Target, a BolA family transcriptional regulator from Pseudomonadota: MSVIISAQAMDAALRQRLAPTRLEVIDESYQHAGHAGANDSGVGTHFRVRIAGPAFDGKTRVARHRLVYDALQDFIDQGVHAIAIEVL

Starting nanobody, numbered sequentially along the chain: QVQLQESGGGLVQPGGSLRLSCAASGFTLSDADNYWVRQAPEKGLEWVSTIESDDGKIYYKESVKGRFTVSRDNAKNTLYLQMNSLKPEDAAQYYCATLLFLSDSESVVYRGQGTQVTVSS

Predicted complex (target, then binder):
Amino acid sequence: MSVIISAQAMDAALRQRLAPTRLEVIDESYQHAGHAGANDSGVGTHFRVRIAGPAFDGKTRVARHRLVYDALQDFIDQGVHAIAIEVL
Amino acid sequence: QVQLQESGGGLVQPGGSLRLSCAASGFTLSDADNYWVRQAPEKGLEWVSTIESDDGKIYYKESVKGRFTVSRDNAKNTLYLQMNSLKPEDAAQYYCATLLFLSDSESVVYRGQGTQVTVSS
């Protein structure tokens, strides 16, 4: 079975692993397409995760963001430069 | 443009040592939390160590305590992982990663391309 590394796949994994009450996963690679010298070949290089849920209750800033990072580790390919994380 | 570039991997015998480097550009490492993580072929990504931006507190995965040392050279904007007493189970692709805080509720994770550590007799 082939897995498409995409915003949709990240969304599905985060829903399964963290049971969020609010979640958006956005491919923001187009925001970086305009600066000179960047590799703008259209690959998914920059993503934004906006997430809220009870899994974050009582956690420090580091622990909340680490939790999101750990839930995504299986899907991060070598072409992804950045994941922006917003814990709402 | 943010970049992280790992180096220093290689082939060593059990009990040997390696020092990994992670050179950062486009941001200041001391403004972020810095991580070493690793991935073996049959395992998921595994956390190894953290150095926090706020107080410089350092944490290690229990299985590497006493053998691995993370450090940061702010003048060179470079993170290091000194690995001693290497075991076959330490063989992996090693990545540096950083969590750069933009606000109380927003951060960005950057991760490098990795460097391979092979441990064989």
């Amino acid at each position: 079975m082939s897995v498409i590394i995409s915003a949709q796949a990240m969304d599905a994994a985060l829903r399964q692993r963290l049971a969020p009450t609010r979640l958006e996963v956005i491919d923001e690679s187009y925001q970086h397409a305009g600066h000179a010298g960047a590799n703008d070949s259209g690959v998914g290089t920059h993503f934004r995760v906006r997430i809220a849920g009870p899994a974050f209750d009582g956690k420090t800033r580091v622990a909340r963001h680490r939790l999101v990072y750990d839930a995504l580790q299986d899907f991060i390919d070598q072409g992804v430069h950045a994941i922006a994380i917003e814990v709402l | 443009q943010v970049q992280l570039q790992e180096s220093g991997g290689g082939l060593v015998q059990p009990g040997g040592s390696l020092r990994l480097s992670c050179a950062a550009s486009g941001f200041t490492l001391s403004d972020a939390d810095n991580y070493w993580v690793r991935q073996a072929p049959e395992k998921g990504l595994e956390w190894v160590s953290t150095i926090e931006s706020d107080d410089g507190k350092i944490y290690y995965k229990e299985s590497v305590k006493g053998r691995f040392t993370v450090s940061r050279d702010n003048a060179k904007n470079t993170l290091y992982l000194q690995m001693n007493s290497l075991k076959p189970e330490d063989a992996a692709q090693y990545y540096c990663a950083t969590l750069l805080f933009l606000s109380d509720s927003e951060s960005v994770v950057y991760r490098g391309q990795g460097t391979q550590v092979t441990v064989s007799s």

All structures and binding effects below were computed, and experiments might show otherwise.

## Mutant 1: V108K

V108K, in the binder's CDR3, was predicted to be neutral and was not kept. Like valine, lysine rested on target A84, and its charge came near target R48 at no evident net cost.

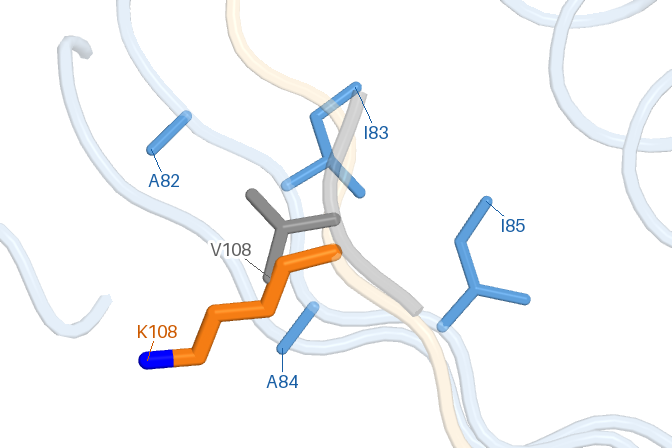
V108K beside target A82 to I85, with the old side chain gray, the new one orange and target residues blue. Only one of the repeated predictions is pictured each time, with dashes for its possible hydrogen bonds; the description keeps to bonds found in a majority of the models.

## Mutant 2: D54M, E106T

With D54M in CDR2 and E106T in CDR3, predicted affinity fell. Binder D54 had no stable target contact, whereas E106 had formed a salt bridge with target R48. Threonine cannot replace that charge, but the mutant could not be placed reliably, leaving the cause uncertain.

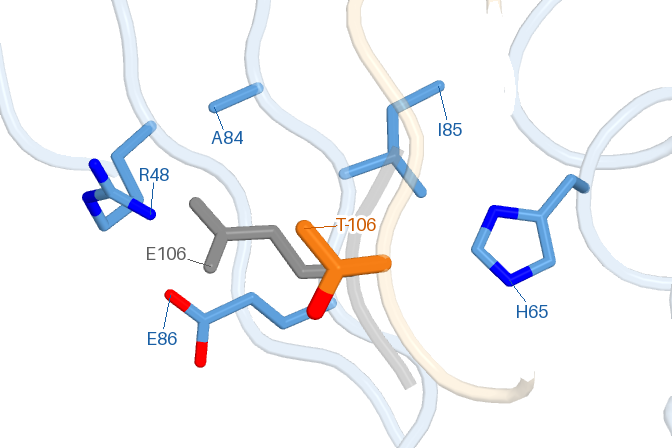
E106T with target R48, H65 and E86.

## Mutant 3: F101I, S107A

The CDR3 pair F101I and S107A was disfavored by the calculation. Binder F101 had lain against target R61, V62 and H65, while S107 had hydrogen-bonded to H65. No dependable complex emerged; losing either the ring or the hydroxyl may have mattered.

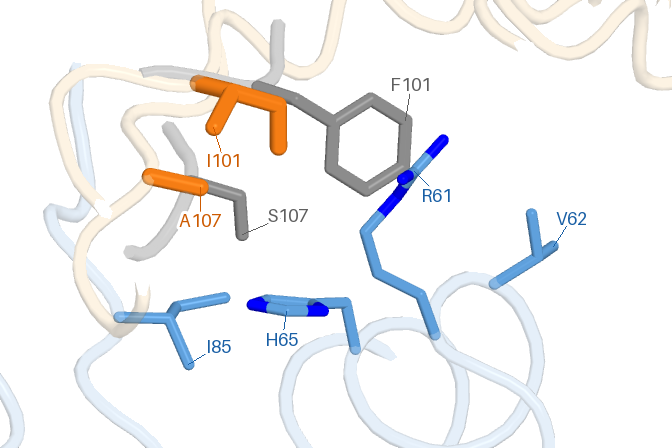
F101I and S107A with target R61, V62, H65 and I85.

## Mutant 4: S105V, S107H

Predicted binding was weaker with S105V and S107H in CDR3. The serines had made backbone hydrogen bonds to target V87 and I85, respectively. Histidine may have crowded target H65, although the new arrangement was unresolved and valine could have contributed.

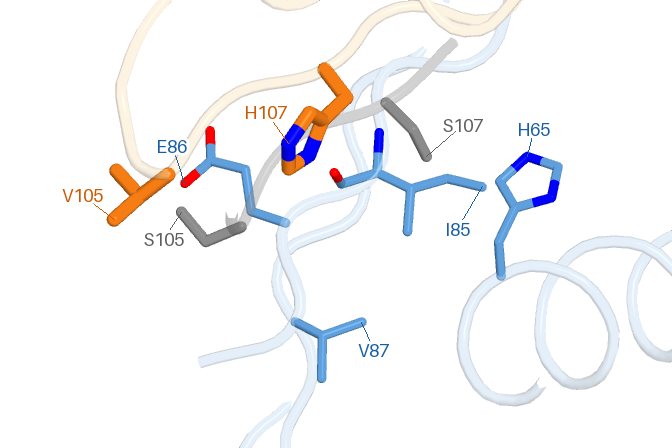
S105V and S107H with target H65, I85 and V87.

## Mutant 5: S107T

S107T alone was predicted to be deleterious, and its binding mode was uncertain. Threonine keeps a hydroxyl but adds a methyl branch, suggesting that serine's site against target H65 had little spare room.

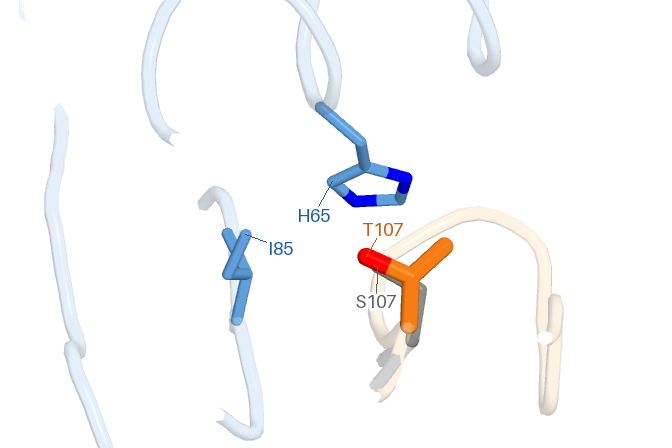
S107T with target H65 and I85.

## Mutant 6: F101L, S105T

Together, F101L and S105T left predicted affinity about level, and neither was kept. Leucine still touched target V62 and H65 but not R61, and threonine preserved the backbone bond to target V87. New contacts, from binder W47 to target Q73 and binder R111 to target D77, may have compensated.

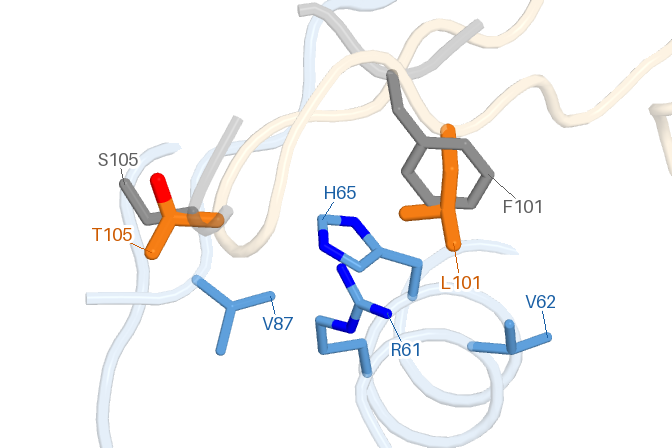
F101L and S105T with target R61, V62, H65 and V87.

## Mutant 7: S107D

The S107D mutant was less likely to bind, by the model. No reliable placement was found, but a larger, charged group plausibly fitted poorly where serine had nestled against target H65.

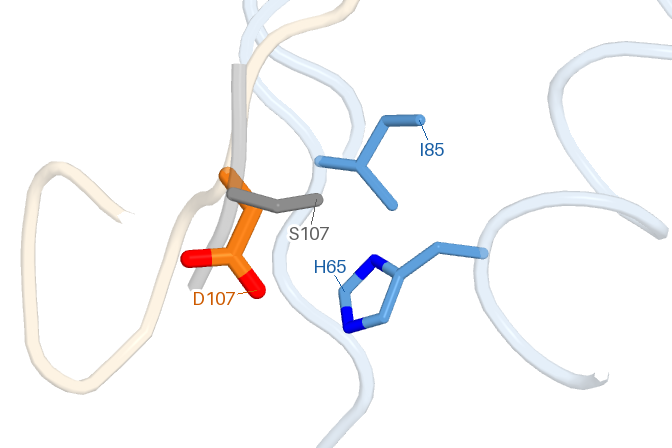
S107D overlaid on the earlier design's pose, with target H65 and I85.

## Mutant 8: D54R, F101D

The calculation disfavored D54R combined with F101D and gave no trustworthy complex. Since binder D54 had lacked a lasting contact, the likelier cause was replacing the ring against target R61, V62 and H65 with a short carboxylate.

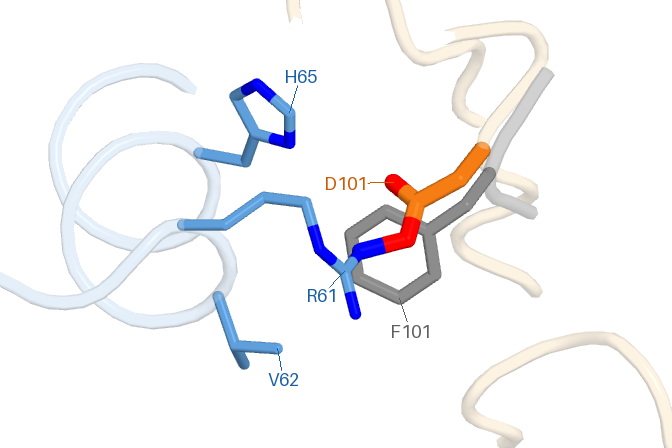
F101D with target R61, V62 and H65.

## Mutant 9: E106L

Predicted affinity rose with E106L, which became the working design. Glutamate had paired with target R48 but also lain near the negative target E86; leucine only grazed both. Binder D104 gained a hydrogen bond to target H65, as did binder R111 to target D77. These bonds, or relief of repulsion, may have outweighed the lost salt bridge.

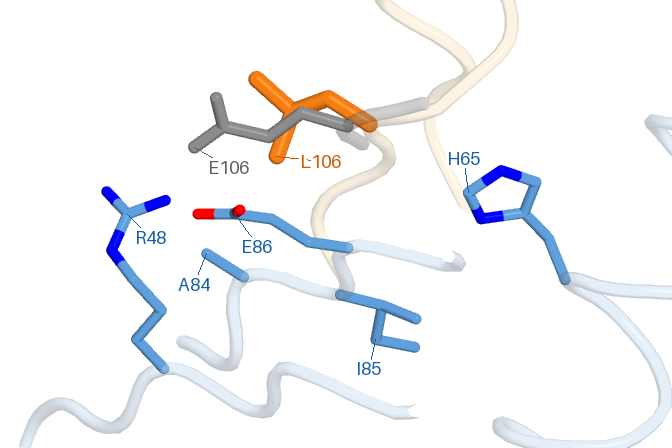
E106L with target R48, H65 and E86.

## Mutant 10: K57G, L106E

K57G in CDR2 with the reversion L106E made predicted binding far weaker, leaving the complex poorly defined. Binder K57 had made no persistent target contact. Undoing the previous gain probably contributed, and glycine may also have loosened CDR2.

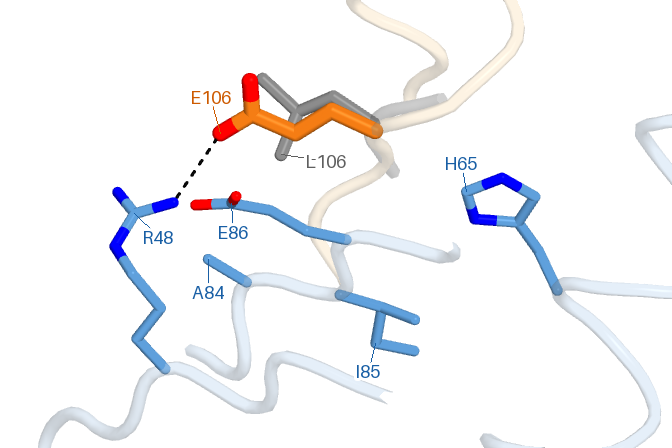
L106E with target R48, H65 and E86.

## Mutant 11: Y35Q, S107W

Y35Q in CDR1 and S107W in CDR3 were jointly predicted to be strongly deleterious. Binder Y35 had leaned on target Y69, and tryptophan was probably too bulky beside target H65. The two effects were not separated, and the mutant's contacts remained unclear.

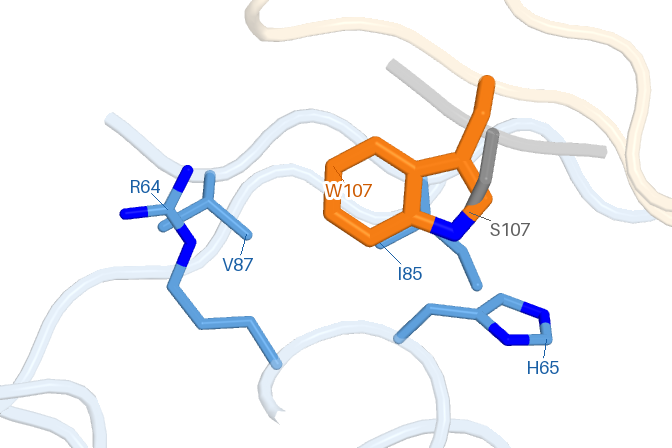
S107W with target R64, H65, I85 and V87.

## Mutant 12: V108L, V109Y

The CDR3 substitutions V108L and V109Y were favored by the calculation and joined E106L in the working design. Leucine stayed on target A84. Tyrosine kept valine's contact with target Y69 and backbone bond to I83, while also packing against I76 and I83, apparently covering this hydrophobic patch more fully. Binder framework residue L45 gained a backbone bond to target D77, although binder E52 lost a salt bridge with target R66.

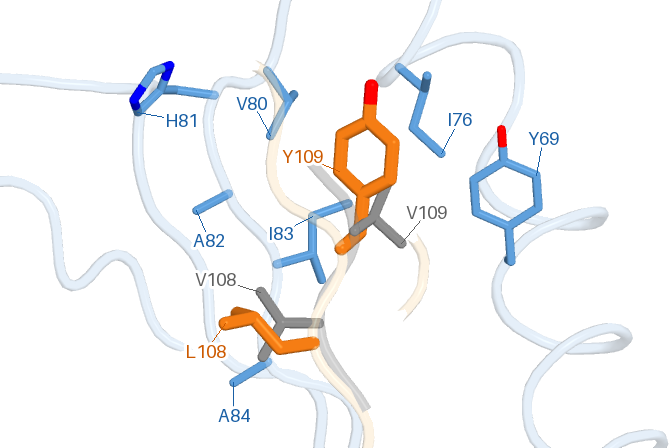
V108L and V109Y with target Y69, I76, I83 and A84.

## Mutant 13: L106Y, L108W

Introducing L106Y and L108W lowered predicted affinity. Tyrosine settled against target E86, which leucine had only brushed, and tryptophan reached target A82 as well as A84. These added contacts did not explain the decline.

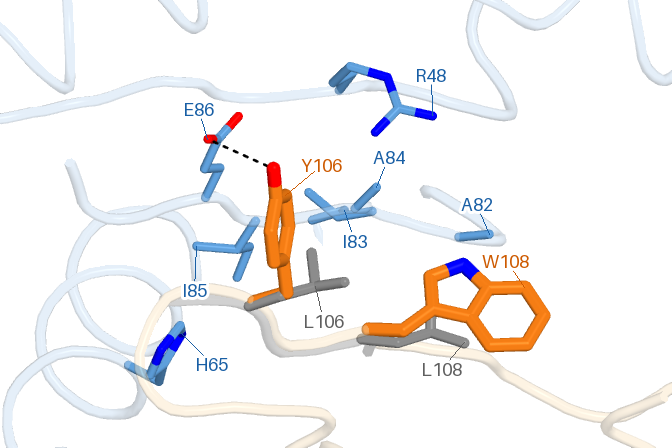
L106Y and L108W with target R48, A82, A84 and E86.

## Mutant 14: L99F, L106E

With L99F and L106E in CDR3, the nanobody was more likely to bind, by the model, and both were carried forward. Glutamate regained its salt bridge with target R48, again close to E86. Binder L99 had contacted target R66 and Y69, whereas phenylalanine merely skimmed H65. Binder F101 gained contact with target R61, and binder R111 with target G79. The altered loop may have suited glutamate better, but neither substitution was tested alone here.

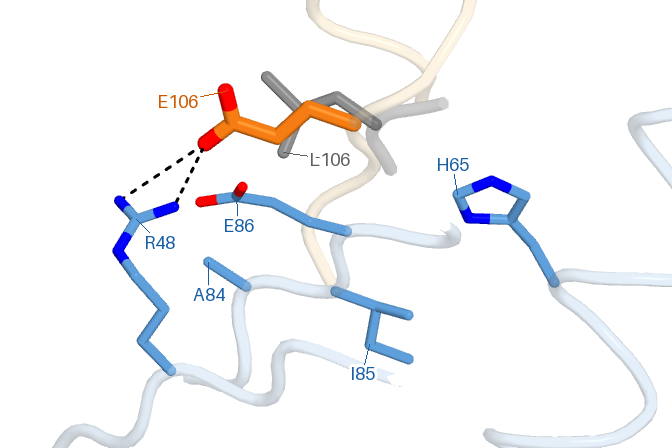
L106E with target R48, A84 and E86.

## Mutant 15: L108V, Y109V

Predicted affinity fell sharply with the reversions L108V and Y109V. The valines still met target A84 and Y69, but binder position 109 no longer reached target I76, and binder Y110 lost its packing against target H81. This supported the value of the larger pair without distinguishing its members.

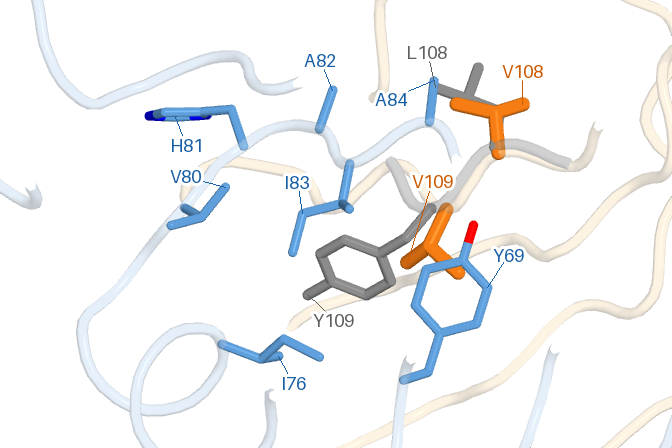
L108V and Y109V with target Y69, I76, H81 and A84.

## Mutant 16: F101L, L108V

F101L with L108V was strongly disfavored by the calculation. Binder residue 101 lost target V62, valine remained on target A84, and binder L45 lost its bond to target D77. F101L had been tolerated in mutant 6, hinting that leucine at 108 mattered, though the backgrounds differed.

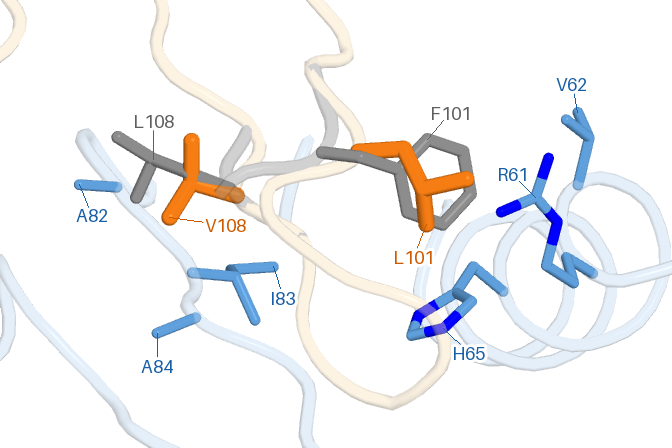
F101L and L108V with target R61, V62, H65 and A84.

## Mutant 17: F101I, S105Y

Combining F101I and S105Y gave much weaker predicted binding. Isoleucine lost target V62 and H65 and scarcely reached R61, while tyrosine kept the backbone bond to target V87. Lost packing on the helix was therefore the more plausible cause.

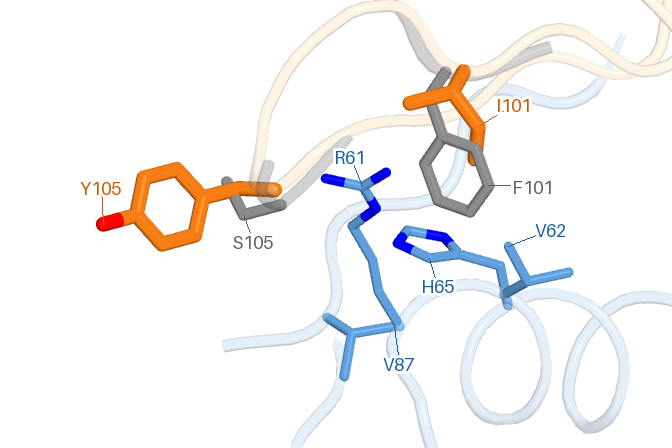
F101I and S105Y with target R61, V62, H65 and V87.

## Mutant 18: Y109F

Y109F was predicted to be neutral, so the working design kept tyrosine. Phenylalanine preserved the contacts with target Y69, I76 and I83 and added a backbone hydrogen bond to Y69, suggesting that the hydroxyl was dispensable. The bond between binder L45 and target D77 disappeared without evident penalty.

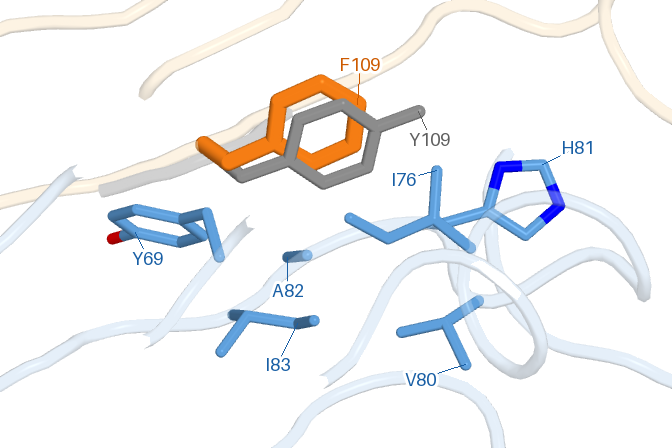
Y109F with target Y69, I76 and I83.

## Mutant 19: S105T, Y109F

Predicted binding was essentially unchanged by S105T with Y109F, and neither was adopted. Phenylalanine behaved as before. Threonine lost the backbone bond to target V87 and made only glancing contacts, implying some tolerance at this end of the paired strands.

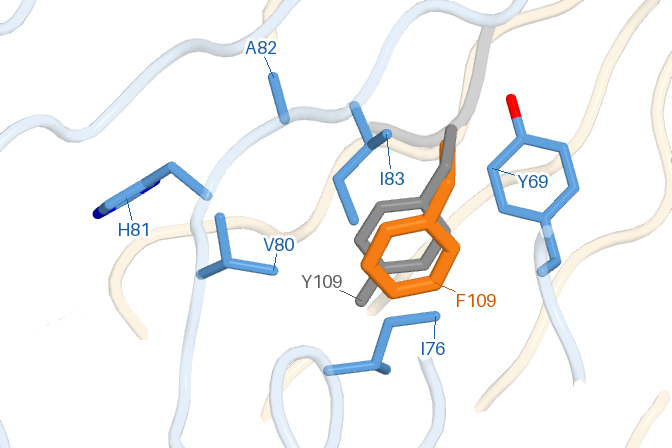
Y109F with target Y69, I76 and V80 to I83.

## Final design

The best design was mutant 14, which differed from the start by L99F, V108L and V109Y. Its predicted binding was far stronger than the starting nanobody's, and its interface was modelled with confidence.

Final sequence: QVQLQESGGGLVQPGGSLRLSCAASGFTLSDADNYWVRQAPEKGLEWVSTIESDDGKIYYKESVKGRFTVSRDNAKNTLYLQMNSLKPEDAAQYYCATFLFLSDSESLYYRGQGTQVTVSS

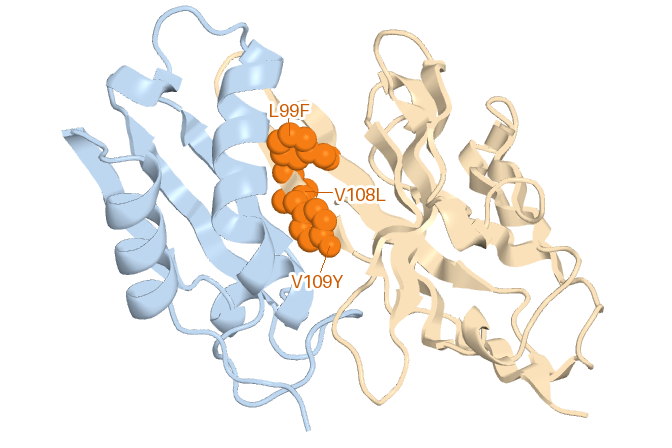
The final complex, with the target pale blue, the binder pale orange and side chains that differ from the start as orange spheres.

## What the predictions favored

The predictions favored a CDR3 running along the target's strand, with binder S105, S107, Y109 and the adjoining R111 bonded backbone to backbone with target V87, I85, I83 and H81. The preferred side chains were leucine at binder position 108, over target A84, together with tyrosine or phenylalanine at 109, spanning target Y69 and I76. Against the helix bearing target H65, they favored a small serine at 107 and phenylalanine at 101. Binder D33 and D104 formed salt bridges with target R66 and R61, but were never varied.

Binder position 106 depended on context: leucine was favored initially, whereas the best design combined glutamate with F99. The calculations argued against replacing S107, even with threonine, and against returning 108 and 109 to valine. Isoleucine or aspartate at 101, and large aromatics at 106 and 108 together, were also disfavored, although that evidence came only from paired substitutions.